Designing a nanobody against a Planctomycetota peptidyl-prolyl isomerase

A lone tryptophan sits among phenylalanines and tyrosines in the site considered here, with lysines and aspartates nearby. The target is a peptidyl-prolyl cis-trans isomerase from Planctomycetota, possibly just one domain of it. Every structure and outcome here is computed, and none is measured.

Target sequence: MNLGLNASRRHLLSLSCLATALLYCTGCSQLMPGPPAPAADADPEFTTTDSGLKYRILRQSDGVKPKPGQHVKVDYEGRLDDGTLFDSSYQKGTSAIFSLDDVVAGWTEGLRYVGEGGMIELEIPSELGYGAAGKPPTIPRDATLHFTVELIRVFPHPR

Starting nanobody: QVQLQESGGGLVQAGGSLRLSCAASERTFSTLDMGWFRQGPGKEREFAAAISWSGGSTYYADSVKGRFTISRDNDKNTVYLQMNSLKPDDTAVYYCAANDHLVVVRLRSRESYNYWGQGTQVTVSS

Predicted complex (target, then binder):
Amino acid sequence: MNLGLNASRRHLLSLSCLATALLYCTGCSQLMPGPPAPAADADPEFTTTDSGLKYRILRQSDGVKPKPGQHVKVDYEGRLDDGTLFDSSYQKGTSAIFSLDDVVAGWTEGLRYVGEGGMIELEIPSELGYGAAGKPPTIPRDATLHFTVELIRVFPHPR
Amino acid sequence: QVQLQESGGGLVQAGGSLRLSCAASERTFSTLDMGWFRQGPGKEREFAAAISWSGGSTYYADSVKGRFTISRDNDKNTVYLQMNSLKPDDTAVYYCAANDHLVVVRLRSRESYNYWGQGTQVTVSS
């Protein structure tokens, strides 16, 4: 069963080693916290916007799409070009709530393309992320950022 | 999981100084952006100061700029708020907060912070 955390009906865990029970689960490759696999309706290719942002819808939704200034509840994971995971709500065990005014510009733009309940992949050029400075030590200079974002909820504009 | 504990609050005369401390339980403290917020009587919790994880950027509310200084000591997993020239209007519960989300670039917003301390009371008498 490899539907990830989105398949809440089934979570199979097999534990076979007493000495490393806290640190290692040999049957748990499907239990690494992360986004679910792309849905059957996923876009096959990225779209490049005028800003240079690239995105691909991984799960379509007819739900409301966020606008600048709104708050969103998300699950997300961020990776560098080399696959290094630099941030993940899945590994933290709780969804995050952000104002779209408070995040990197690639998110502010990119989340406008996905509906509530959907999932989007973002490829954010450094100009829409942390630029030439990066965010040391975690984000290198000129880094492209790769996010998978599940849009759980769009909130009305905050007071 | 980050746990935050403020200390250093108390009663002080107007014009005086206090230094607040916030100890964090997290071994990766050096990757956390840190902030101080305050809530005065009958008011909403408001931003006071923030410092980026590297210490390279600091931010202050206009009402405290020039009087308050935020700093951090990553070896001690501690953030400080030095409060000088205190006024009765600075009377509030002061909350330490942390953000571990790398996508966040604006540190003035309360919603950017996902860990919070229990608060320490500062009372400035006239």

Numbering runs sequentially along each chain, without an antibody scheme. That tryptophan is the target's W107, and the nanobody's V103, in CDR3, rests against it. Both chains have a V103 and a V104, so ownership matters. Mutations are always in the nanobody, and each step is compared with the baseline, the best design so far.

1. What happens with D100->R and V104->S, both in CDR3? Predicted binding is sharply reduced. Originally D100 forms a salt bridge with the target's K92, and the nanobody's V104 lies against the target's F98. The mutant cannot be placed reliably, so its contacts are unknown. Charge repulsion and lost hydrophobic contact are both plausible causes. The starting design remains the baseline.

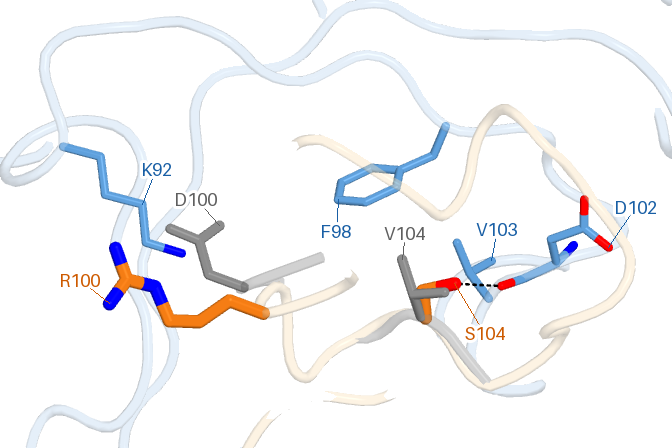
D100->R and V104->S near the target's K92 and F98, with old side chains gray, new ones orange and target residues blue. Only one of the repeated predictions is pictured each time, with dashes for its possible hydrogen bonds; the text counts only contacts that most of the models share.

2. How about W53->D in CDR2, together with D100->Q? Predicted affinity increases, and this becomes the baseline. W53 lies against the target's loop residues K135 and P136, which D53 only grazes. Q100 still touches the target's K92 but gives up the salt bridge and hydrogen bond. New hydrogen bonds join the nanobody's V104 backbone to the target's Y130, and E111 to the target's H71. These may help, but neither mutation can be credited alone.

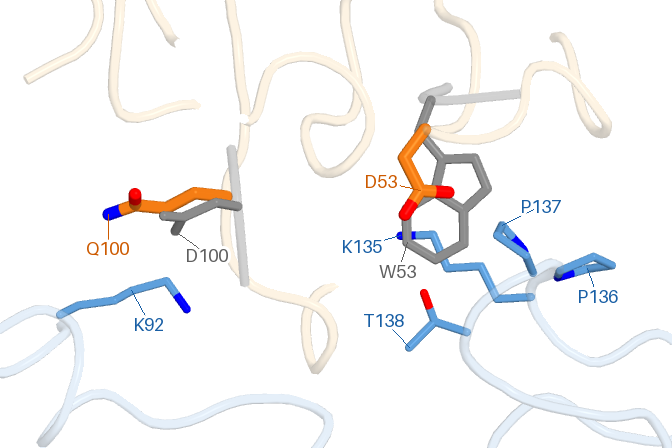
W53->D and D100->Q with the target's K92, K135 and P136.

3. Where do Q100->D, L102->V and V105->N take us? The trio is favored by the calculation and carried forward. D100 recovers its bonds to the target's K92. V102 keeps the backbone hydrogen bonds to the target's D87 and Y130, while trading contact with K135 and T138 for I139. N105 preserves the backbone pairing with the target's D102. D53 now also forms a salt bridge with the target's K135, so better charge pairing may contribute.

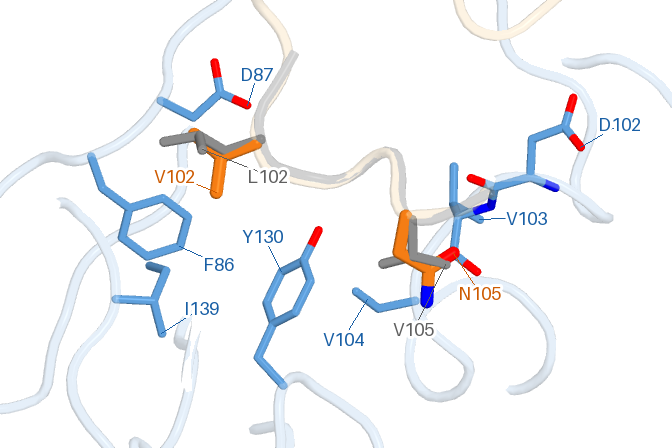
L102->V and V105->N among the target's F86, D87, D102, Y130 and I139.

4. What do S54->V in CDR2 and E111->N in CDR3 do? Predicted binding is essentially unchanged, and the baseline stays. S54 touches the target's P136, whereas V54 finds no lasting partner. N111 removes a negative charge from beside the target's D102, but gives up the hydrogen bond to its H71. The salt bridge from D53 also disappears, so relief of repulsion may be offset by these losses.

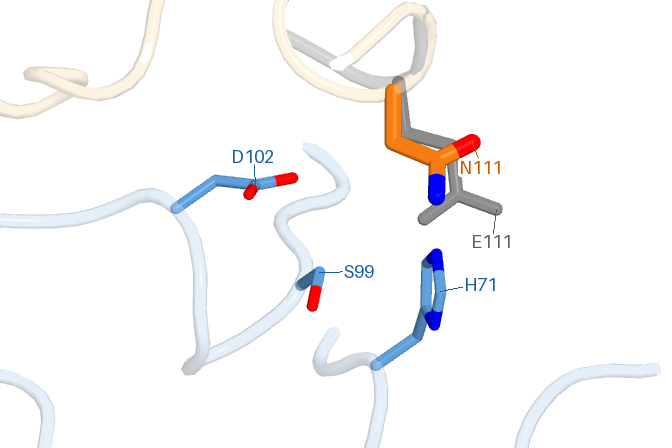
E111->N near the target's H71, S99 and D102.

5. And S54->G with E111->T, at the same positions? This design is expected to be a stronger binder and becomes the baseline. G54 only brushes the target's P136 and P137. T111 leaves the target's H71 and hydrogen-bonds to its D102, replacing a like-charge neighbor with a donor. Unlike step 4, this gains a bond and keeps D53's salt bridge, which may explain the difference.

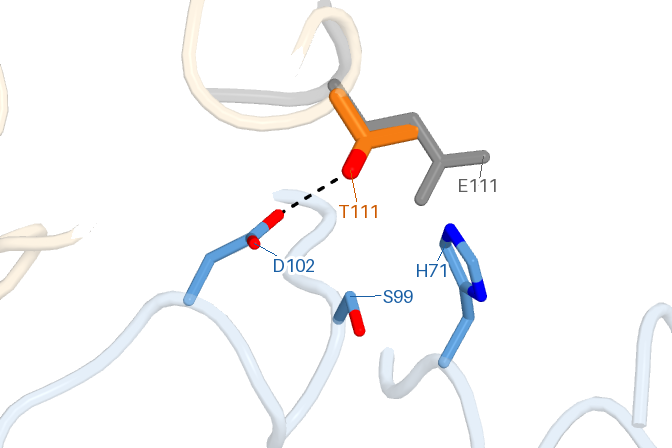
E111->T beside the target's H71, S99 and D102.

6. What follows from D53->E and S112->Y? Predicted affinity decreases steeply, so neither is kept. The longer E53 lies along the target's K135 to P137 and hydrogen-bonds to T138, but loses the salt bridge. Y112, like the serine, hardly meets the target. The nanobody's R106 shifts its hydrogen bond from the backbone of the target's D102 to that of D101, suggesting that CDR3 is displaced.

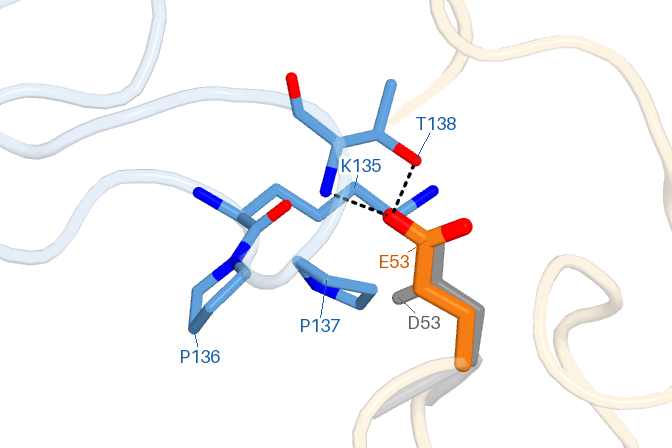
D53->E along the target's K135, P136, P137 and T138.

7. How does the design respond to V104->T and R106->Y? The pair is predicted to be harmful and is dropped. T104 keeps the backbone bond to the target's Y130 but loses contact with F98, perhaps because a hydroxyl suits that ring less than a methyl does. Y106 retains arginine's contacts with the target's D102, yet offers no positive charge to this acidic loop. Either could matter.

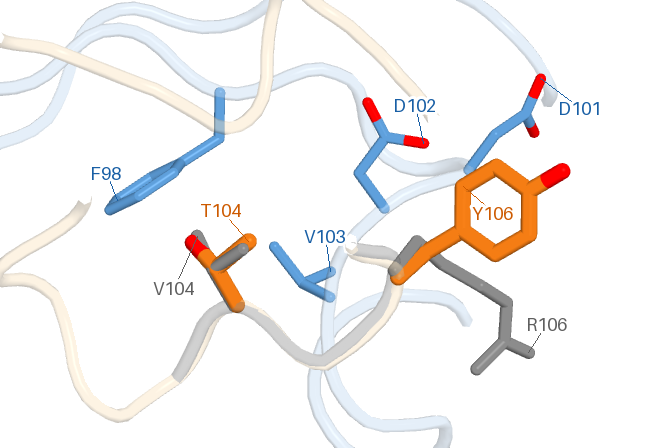
V104->T and R106->Y near the target's F98, D101 and D102.

8. What about H101->I and V102->F? The result is expected to be a weaker binder, and the baseline holds. H101 hydrogen-bonds to the target's Y76 and K92 and lies against Y76 and F98. Isoleucine has no polar atoms in its side chain and touches only the target's A96. F102 keeps valine's contacts and adds the target's T138, while the nanobody's V103 loses F98. Losing the histidine's network seems the likelier cause.

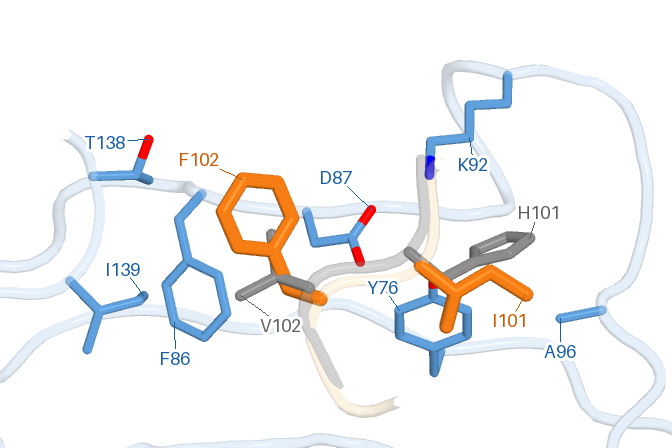
H101->I and V102->F with the target's Y76, F86, K92 and A96.

9. What is the effect of T111->P with S112->K? They are strongly disfavored by the calculation and left behind. K112 gains a salt bridge to the target's D102, but P111 loses threonine's hydrogen bond to the same residue. Proline also restricts the backbone and may distort the loop, though the contacts alone do not account for so large a drop.

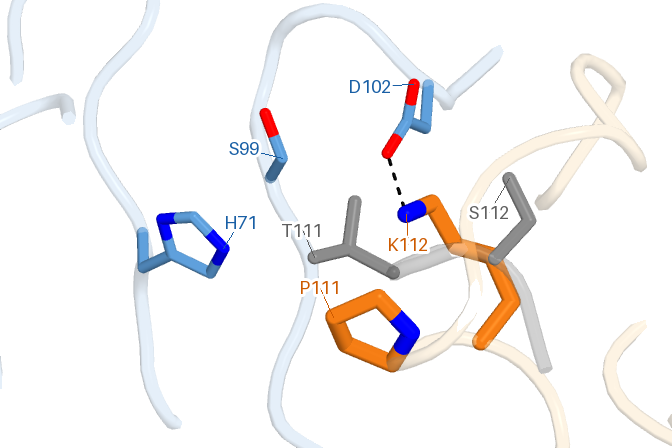
T111->P and S112->K near the target's H71, S99 and D102.

10. How do D33->E, in CDR1, and N105->A fare? Predicted binding is reduced, so the baseline stands. E33 keeps the salt bridge to the target's K135. A105 holds the backbone pairing with the target's D102, but exchanges contact with Y130 for the target's V103, and T111 loses its hydrogen bond. Alanine may be too small to support this stretch of CDR3.

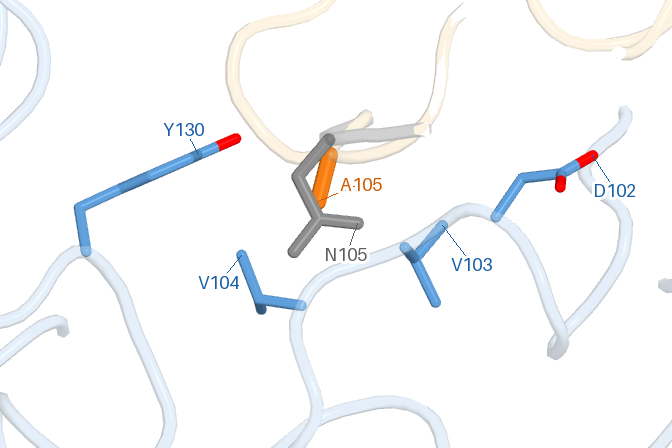
N105->A beside the target's D102, V103, V104 and Y130.

11. What comes of V102->E, V104->L and S112->L together? Predicted affinity decreases greatly, and all are discarded. E102 reaches the target's K135 for a salt bridge, but loses I139 and the backbone bond to Y130. It also puts a charge beside the target's F86 and acidic D87, which is probably costly. L104 keeps valine's contacts and L112 leans on the target's D102, while S109 loses its hydrogen bond there.

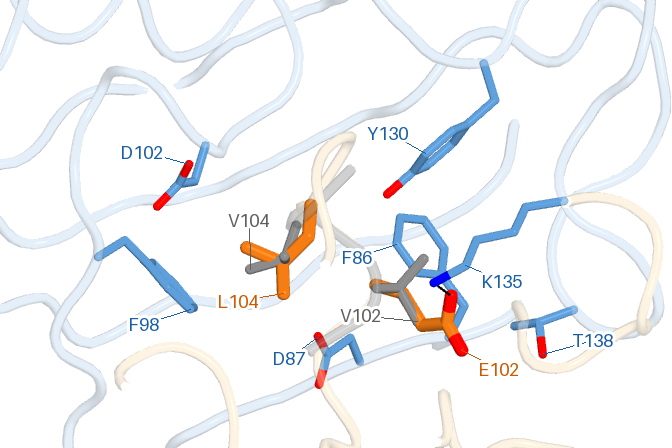
V102->E and V104->L with the target's F86, D87, F98, Y130 and K135.

12. Where do D53->N and S112->T leave the design? It is expected to be a weaker binder, so we keep the baseline. N53 still touches the target's K135 but, being neutral, cannot form the salt bridge. T112 is as loosely placed by the target's D102 as serine is. The lost charge is a reasonable suspect, although position 112 changes too.

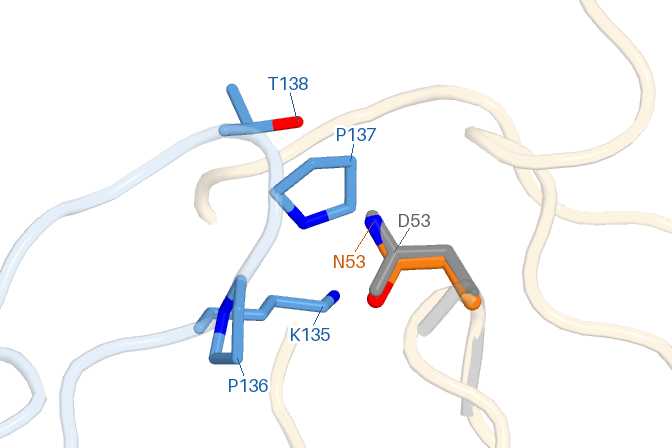
D53->N next to the target's K135, P136, P137 and T138.

13. What does the calculation make of V104->E and S112->H? They are predicted to be very harmful and are not adopted. E104 still meets the target's F98, but brings a negative charge close to its D102, which H112 scarcely contacts. Both R106 and S109 lose hydrogen bonds to that aspartate, consistent with repulsion pushing CDR3 out of place.

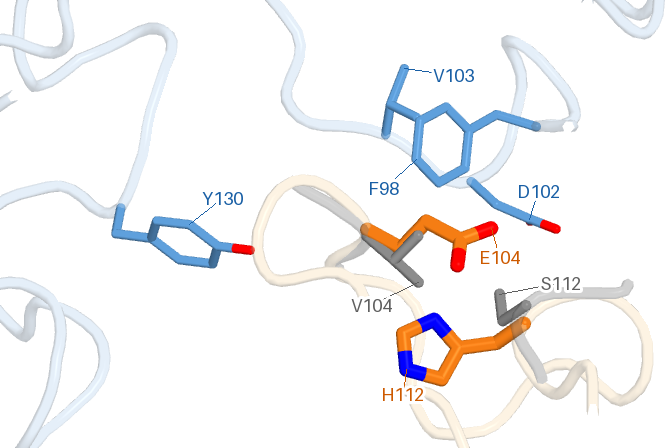
V104->E and S112->H near the target's F98, D102 and Y130.

14. How does V103->R play out alongside N105->A? Predicted binding is greatly reduced, and the baseline is retained. The nanobody's V103 nestles among the target's F98, V103, W107 and F147 and pairs with the backbone of the target's V104. Arginine abandons all of this for F86, D87 and Y130. A105 loses its backbone pairing, and D100 its salt bridge. Since A105 also appears in the milder loss of step 10, the vacated hydrophobic pocket is probably the main problem.

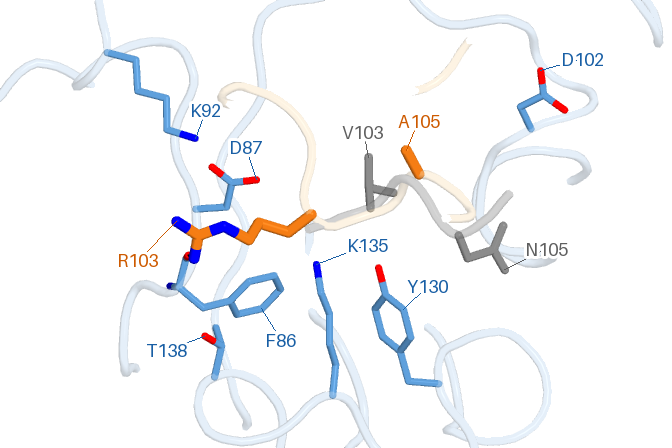
V103->R and N105->A with the target's F86, D87, D102 and Y130.

15. What do D100->E and V102->I bring? They are predicted to be harmless, with no clear gain, so the baseline stays. E100 touches the target's K92 without aspartate's salt bridge or hydrogen bond. I102 keeps all of valine's contacts and adds the target's K135, while the nanobody's V103 gains contact with Y76 and a backbone bond to D87. The gains and losses may cancel.

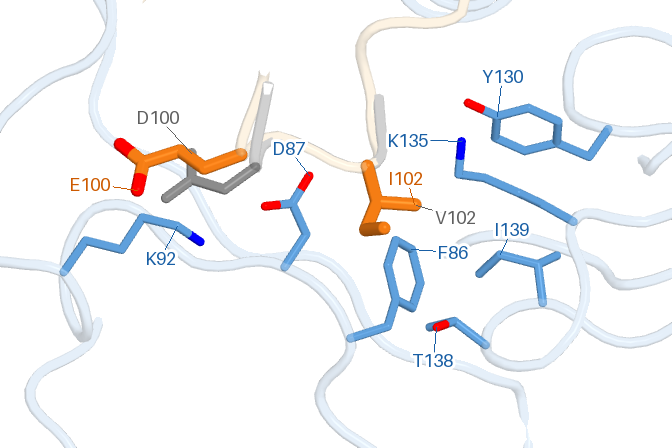
D100->E and V102->I with the target's F86, D87, K92, K135 and I139.

The best design is the one from step 5, carrying W53->D, S54->G, L102->V, V105->N and E111->T. It is expected to be a much stronger binder than the start, and its interface is modelled with confidence.

Final nanobody: QVQLQESGGGLVQAGGSLRLSCAASERTFSTLDMGWFRQGPGKEREFAAAISDGGGSTYYADSVKGRFTISRDNDKNTVYLQMNSLKPDDTAVYYCAANDHVVVNRLRSRTSYNYWGQGTQVTVSS

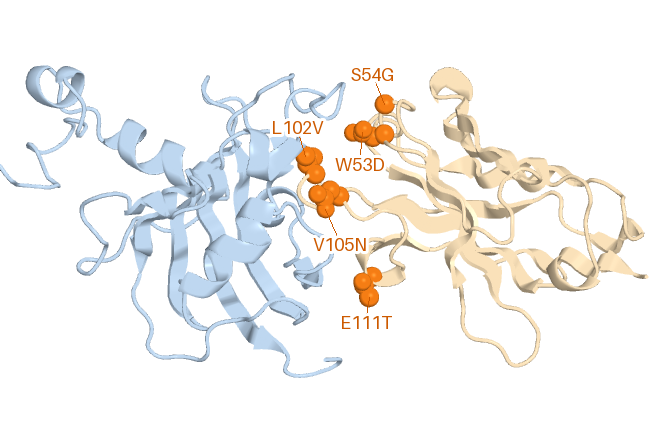
The whole final complex, target pale blue and nanobody pale orange, with side chains that differ from the start as orange spheres.

What does this target want from a binder? Mutations always come in groups here, so each preference is an inference. The predictions favor a CDR3 with a compact hydrophobic center: valine at 103 in the pocket of the target's W107, valine or isoleucine at 102 against its F86 and I139, and valine at 104 against its F98. Histidine at 101 suits the target's Y76 and K92, and backbone hydrogen bonds from 102 through 106 hold the loop in place.

Around that center, the predictions favor aspartates at 33 and 53 facing the target's K135, with glycine at 54. Aspartate at 100 pairs with the target's K92, though that salt bridge appears dispensable. The target's D102 is best met by the backbone of N105 and R106 and by small hydrogen-bond donors, S109 and T111. The calculations argue against charges at 102 to 104, acids near the target's D102, and alanine at 105. They also favor leaving serine at 112, since every design with something larger there is predicted to bind more weakly.